Scientist: How does a binder grip a site that pairs a glycine-rich loop, offering mostly bare backbone, with a helix of small and polar side chains? The target is acylphosphatase from Halobacillus, and the binder is an 88-residue minibinder.

The target sequence is: MPRKHLVFHGRVQGVGFRATAQSLAKQHSLTGWVKNKEDGTVELEAEGDDQALQSFYEEIKDGPSPFIKIETIDEQHYEDEKGHRKFKVLY

The starting design is: MRLYVEAELDSKGNLRVTVRDEDGRVLLRALFPPGGPYPYWEKVRHVRLESREDAEEFERILRRKFRRRISDEEEIEEKTNYVLDFFV

Predicted structure:
């Protein structure tokens, strides 16, 4: 089952982004996690079928609220899974 | 630091959440519409809880206040995470 690793740059911390990402991931039946990094970015990993991952990526990239401003996304795609069972916000 | 939470349903079924600091200053005022997945933020002042103990206490307070108005555990989890994102 494929896996994506994403790092979001921009106005992404303290604006509801982690909770939004979790909600969208659950809507697409994806598992994984999302967390704030000390450098001001948000790191996310998601596992699921290719169509779900692509749909999630497109939806989150569109900026789901006026407080969230995604400037760039560092994306890596993997064919192997780590076996995540839920989509969690890590603090 | 300890944050104070009020969570009340209005006449239209919106869940109105207010978070204040110890001096009574409003840090967040949010409205979660019925059935909608995302809140509106009416007022936001960014304050970060640096202590793990303070963050855990805030999470417990949020969950307790939400359980008074919401029975669905998934809904409580989602709303708790939305509010936590501004402070943790």
């Amino acid at each position: 089952m494929p896996r994506k690793h994403l790092v979001f740059h921009g106005r992404v911390q303290g604006v509801g982004f982690r909770a939004t990402a979790q909600s969208l991931a659950k809507q697409h039946s994806l598992t994984g996690w999302v967390k704030n990094k000390e450098d001001g970015t948000v790191e996310l990993e998601a596992e699921g079928d290719d169509q779900a991952l692509q749909s999630f990526y497109e939806e989150i990239k569109d900026g789901p609220s006026p407080f969230i401003k995604i400037e760039t996304i560092d994306e890596q795609h993997y064919e192997d899974e780590k076996g995540h069972r839920k989509f969690k916000v890590l603090y | 630091m300890r944050l104070y939470v009020e969570a009340e349903l209005d006449s239209k079924g919106n869940l109105r959440v207010t978070v204040r600091d110890e001096d009574g200053r409003v840090l967040l005022r949010a409205l979660f519409p019925p059935g909608g997945p995302y809140p509106y933020w009416e007022k936001v002042r960014h304050v970060r809880l640096e202590s793990r103990e303070d963050a855990e206490e805030f999470e417990r307070i949020l969950r307790r206040k939400f359980r008074r108005r919401i029975s669905d555990e998934e809904e409580i989890e989602e709303k708790t995470n939305y509010v936590l994102d501004f402070f943790v």

Colleague: Every structure and binding effect here is a prediction, not an experimental finding. Each candidate is made from the incumbent, the best design so far, and compared with it. Mutations are always in the binder.

Scientist: Take Y38T, L84A and F86I. Loop residue Y38 rests on target T20. On the binder's second helix, L84 grazes target Y91 and F86 covers target G14, V15 and G16. What happens?

Colleague: Predicted binding is much weaker, with no reliable placement. Shrinking three side chains probably removes useful packing, though their effects can't be separated.

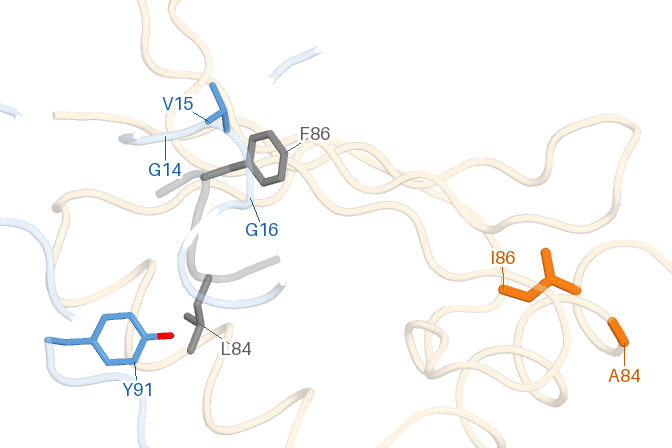
F86I and L84A overlaid on the incumbent's pose, with old side chains gray, new ones orange, and target G14, V15, G16 and Y91 blue. These views use one predicted model apiece and draw its polar contacts as dashes; the text goes by what most predictions agree on, which may be fewer bonds.

Scientist: What about L84F, D85L and V88K? Besides L84's light contact, D85 hydrogen-bonds to the target backbone from V15 to R18 and salt-bridges R18. Loop residue V88 lies against target Y91, and its backbone bonds to target R18.

Colleague: Predicted affinity decreases sharply, and the pose is uncertain. Leucine cannot replace aspartate's polar bonds, which may contribute.

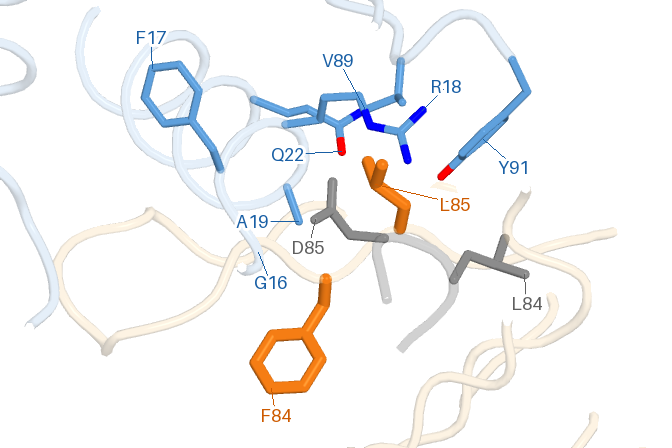
D85L and L84F overlaid on the incumbent's pose, near target G16, R18 and Y91.

Scientist: And E74L alone? That second-helix glutamate only brushes target K26.

Colleague: It is predicted to impair binding greatly, leaving no dependable pose. Lost charge attraction is possible, but so slight a contact doesn't explain it.

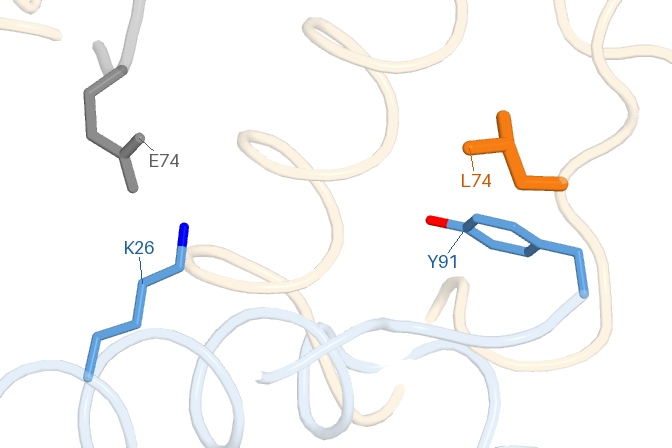
E74L overlaid on the incumbent's pose, with target K26 and Y91.

Scientist: Consider Y82W with V88M. Y82, on the second helix, sits against target A19 and T20, while V88 meets target R18 and Y91.

Colleague: Predicted binding is weaker. W82 keeps only target A19, and M88 only its backbone bond. Binder H46 and D85 also lose backbone bonds to target G14 and V15, respectively. The larger side chains may shift the binder.

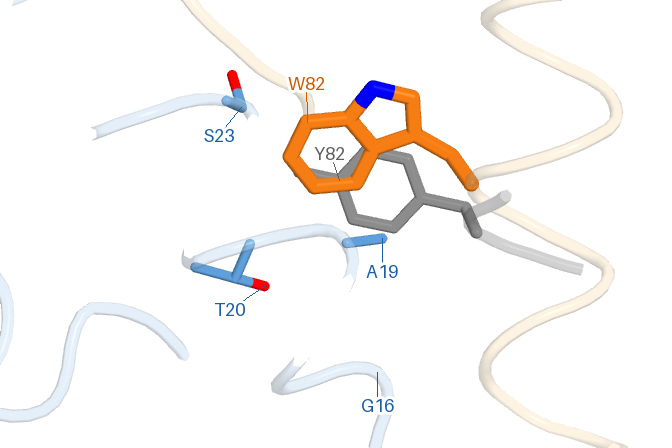
Y82W beside target A19, T20 and S23.

Scientist: What does D85H do, at the aspartate bonded to the target's backbone and R18?

Colleague: Predicted affinity decreases steeply, and no clear pose emerges. A bulkier, mostly neutral ring probably suits those backbone NH groups and the arginine poorly.

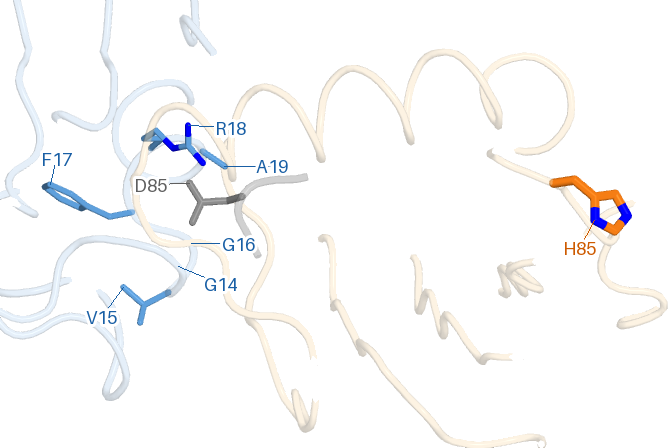
D85H overlaid on the incumbent's pose, beside target G14 through A19.

Scientist: How about Y38A and F86V, at the rings touching target T20 and target G14 to G16?

Colleague: This candidate's predicted binding is far weaker, and its placement is unresolved. Small side chains plausibly cannot cover what the rings do.

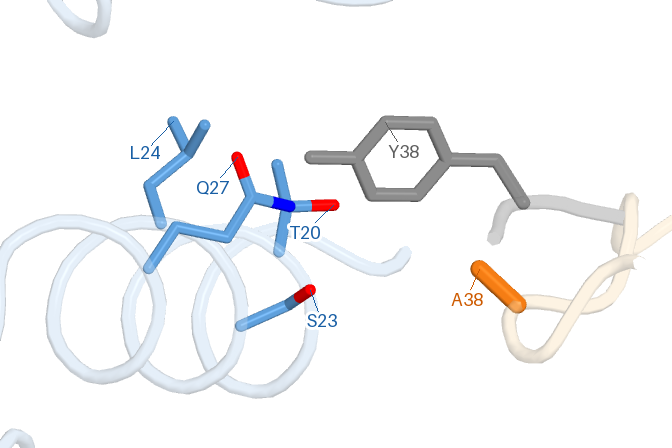
Y38A overlaid on the incumbent's pose, near target T20, S23, L24 and Q27.

Scientist: Now N81S, D85I and V88W. N81, on the second helix, hydrogen-bonds to target Q22, and the other two both engage target R18.

Colleague: Together they are predicted to impair binding severely, without a trustworthy pose. A hydrophobic residue facing polar backbone from position 85 is again a suspect.

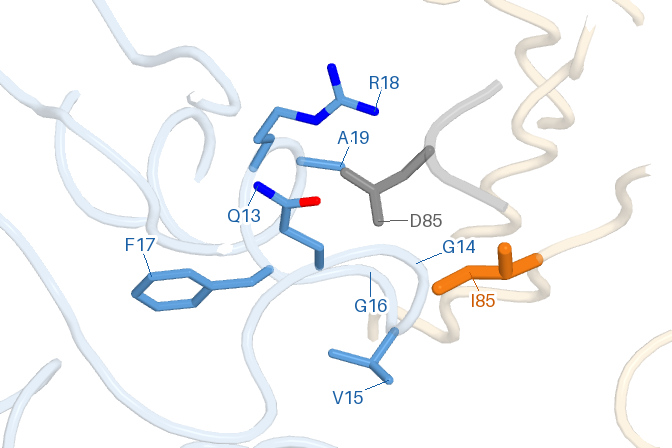
D85I overlaid on the incumbent's pose, beside target Q13 through A19.

Scientist: Does Y82Q change things, replacing the ring against target A19 and T20?

Colleague: Predicted affinity decreases. The new contacts are uncertain, but flexible glutamine may pack less well than a ring.

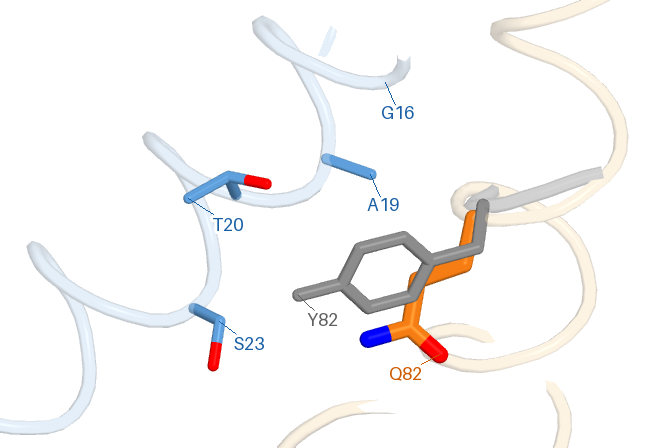
Y82Q with target A19, T20 and S23.

Scientist: What of Y38V, H46F and V88D? Y38 touches target T20, loop residue H46 bonds to target G14's backbone, and V88 contacts target R18 and Y91.

Colleague: Predicted binding is weaker, with no settled pose, so the starting design remains the incumbent. Phenylalanine cannot make histidine's hydrogen bond, one of several possible costs.

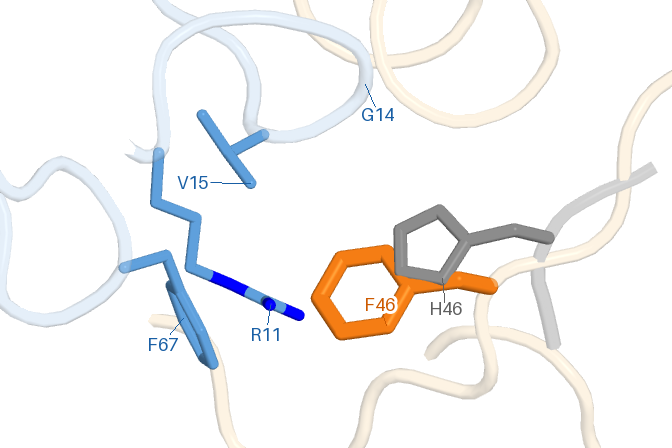
H46F near target G14, V15 and F67.

Scientist: And Y82H, again at the tyrosine on target A19 and T20?

Colleague: It is predicted to improve binding, and this candidate becomes the incumbent. H82 keeps target A19 and hydrogen-bonds to target S23. Binder P37 and Y38 also reach that serine, and Y38 bonds to target L24's backbone. Meanwhile D85 loses its bonds to target V15 and G16, and F86 leaves target G14. The smaller ring seems to let the binder settle toward the target helix.

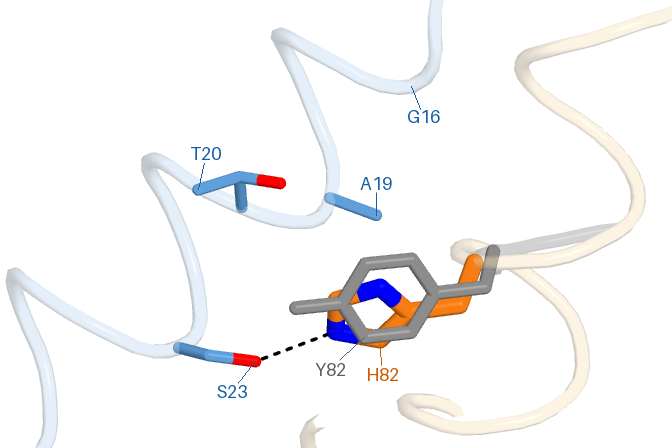
Y82H beside target A19, T20 and S23.

Scientist: From there, what about N81G? N81 now bonds to target Q22 and Y91 and lies against target V89 and Y91.

Colleague: Predicted affinity decreases greatly, and the binder has no reliable placement. Glycine removes the contacting side chain and may also loosen the helix.

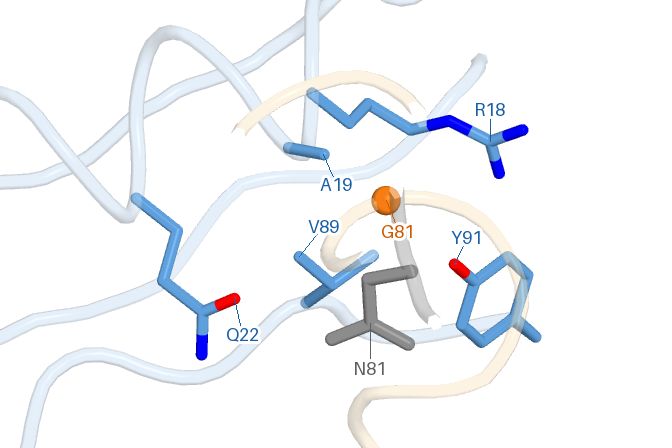
N81G overlaid on the incumbent's pose, near target Q22, V89 and Y91.

Scientist: Take Y38I, E78L and D85E. Y38 spans target T20, S23, L24 and Q27, and second-helix E78 salt-bridges target K26. D85 contacts target G16, R18, A19 and Y91.

Colleague: Predicted binding is much weaker, with the pose unclear. Keeping the charge at 85 isn't enough here. The extra length, lost ring or lost salt bridge could each matter.

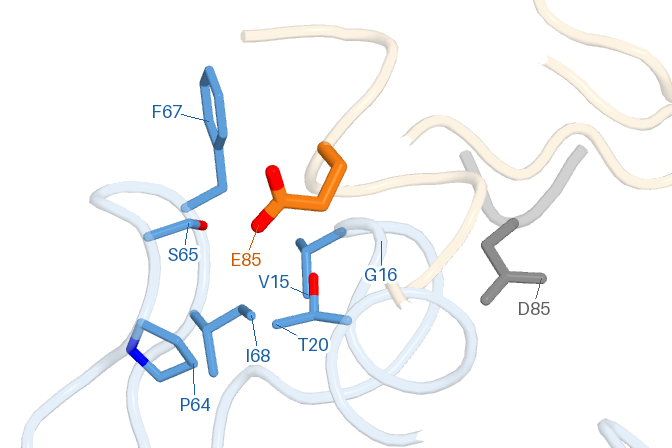
D85E overlaid on the incumbent's pose, with target V15, G16, T20 and F67.

Scientist: How do L9I, Y38F and V88I fare? L9, in the first strand, has no lasting target contact. Y38 hydrogen-bonds to target L24 and Q27, and V88 meets target R18 and Y91.

Colleague: Predicted affinity increases, and all three carry forward. F38 lies across target T20, S23, L24 and Q27 without hydrogen bonds, suggesting the hydroxyl is dispensable. I88 keeps valine's contacts, I9 still has no steady partner, and E78 gains a bond to target S23. No single mutation can take the credit.

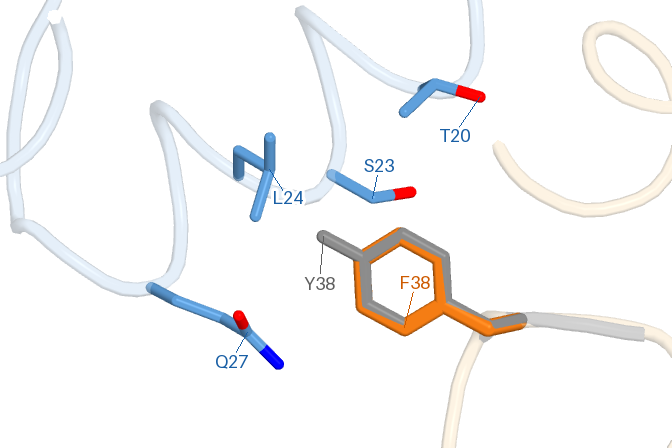
Y38F against target T20, S23, L24 and Q27.

Scientist: What about D85S with I88F? D85 touches target G16, bonds to the backbone of target R18 and A19, and salt-bridges that arginine. I88 contacts target R18 and Y91.

Colleague: Predicted binding is stronger, making this the incumbent. S85 simply rests on target G16. F88 retains both contacts and adds a backbone hydrogen bond with target N36. So the salt bridge isn't essential in this pairing. Serine may fit where larger replacements don't, or F88 may offset a loss.

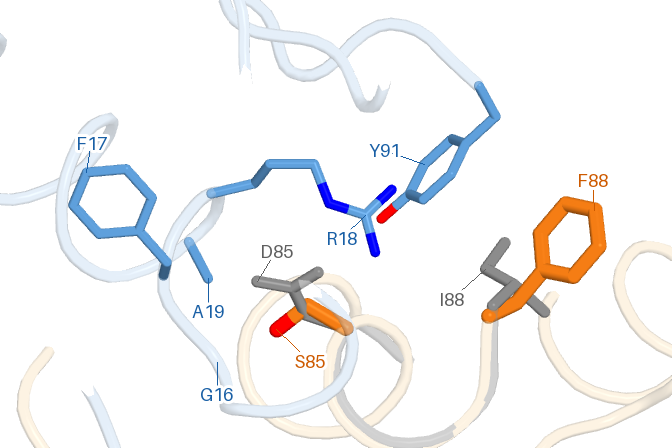
D85S and I88F with target G16, R18, A19 and Y91.

Scientist: Consider E78S, L84V and S85Y. E78 engages target S23 and K26, L84 leans on target Y91, and S85 on target G16.

Colleague: They are predicted to impair binding heavily, and no convincing pose appears. Tyrosine may crowd the target loop, while serine at 78 cannot form a salt bridge.

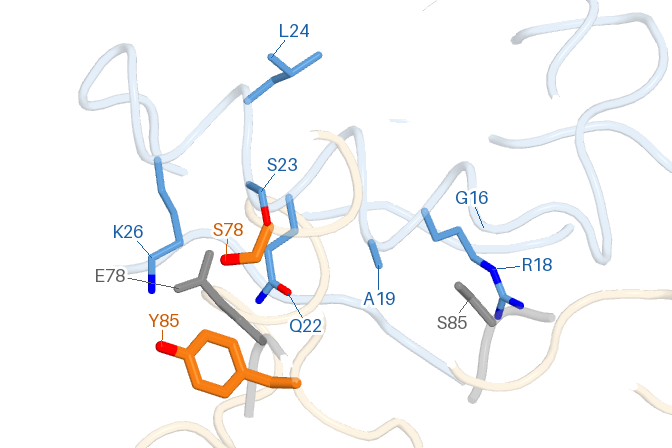
S85Y and E78S overlaid on the incumbent's pose, near target G16, R18, S23 and K26.

Scientist: And F38L, N81D and H82Y? F38 covers the target helix, N81 contacts target Q22, V89 and Y91, and H82 meets target A19 and S23.

Colleague: Predicted binding is far weaker. L38 only skims target S23 and Q27, D81 keeps only target Y91, and Y82 retains histidine's contacts. Binder R48 and S85 gain bonds to target Q13 and G16, but E77 loses target Q22, and P37 and E78 lose target S23. A looser hold on the target helix probably outweighs the gains at the loop.

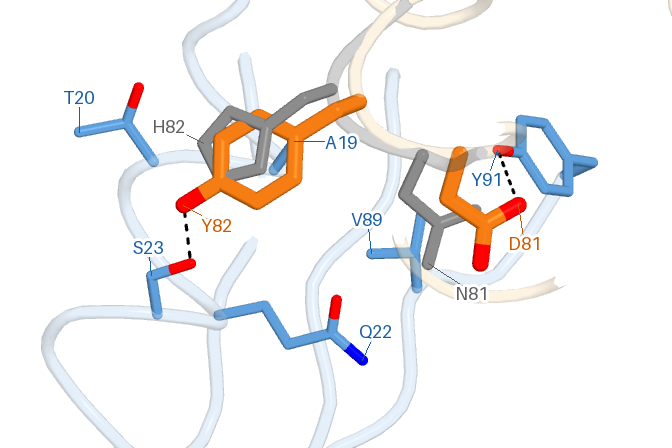
N81D and H82Y with target A19, Q22, S23 and Y91.

Scientist: What does P37H do? That loop proline sits against target S23.

Colleague: Predicted affinity decreases. H37 makes a backbone hydrogen bond with that serine, but E77 and E78 lose their bonds to target Q22 and S23. Proline's rigidity may help position this region.

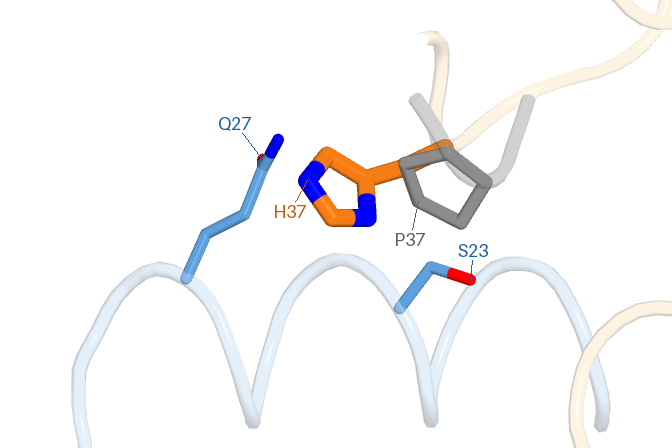
P37H beside target S23 and Q27.

Scientist: How about R48K, E78A and S85Q? Loop residue R48 touches target G14, E78 holds target S23 and K26, and S85 meets target G16.

Colleague: Predicted binding is much weaker, with no dependable placement. Losing the acid at 78 and lengthening 85 are both plausible causes, though neither is isolated.

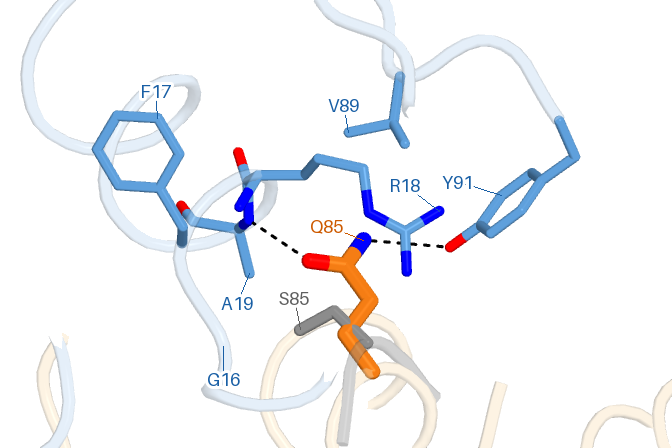
S85Q overlaid on the incumbent's pose, near target G16, R18 and Y91.

Scientist: Which design is best overall?

Colleague: The one carrying L9I, Y38F, Y82H, D85S and V88F. Its predicted binding is far stronger than the starting design's, and its interface is modelled with confidence.

Its sequence is: MRLYVEAEIDSKGNLRVTVRDEDGRVLLRALFPPGGPFPYWEKVRHVRLESREDAEEFERILRRKFRRRISDEEEIEEKTNHVLSFFF

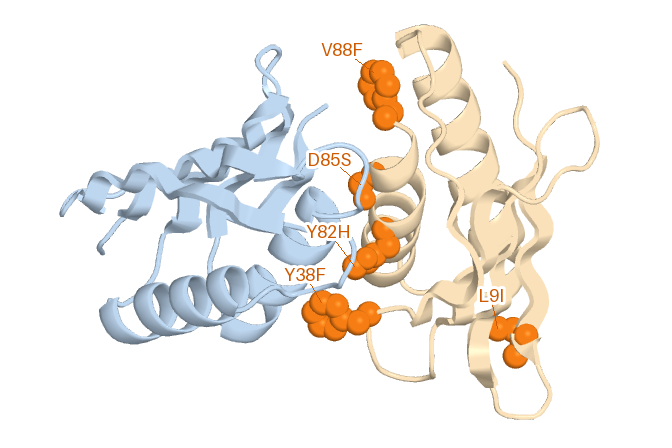
The whole final complex, with the target pale blue, the binder pale orange, and side chains that differ from the start as orange spheres.

Scientist: So what does this target want from a binder?

Colleague: The predictions favor polar partners along the target helix: N81 and E77 for target Q22, H82 for target S23, and the acids E74 and E78 for target K26. They also favor proline at 37 and aromatic packing, with F38 on the target helix, F86 on target V15, G16 and F67, and F88 on target Y91. Position 85, facing the glycine-rich loop, appears to need something short and polar, either serine or aspartate.

Single mutations argue against histidine at 37 or 85, leucine at 74, glycine at 81 and glutamine at 82. The predictions also disfavor losing the rings at 38 and 86, removing the acid at 78, or placing other long or hydrophobic side chains at 85, though that evidence comes only from combined mutations.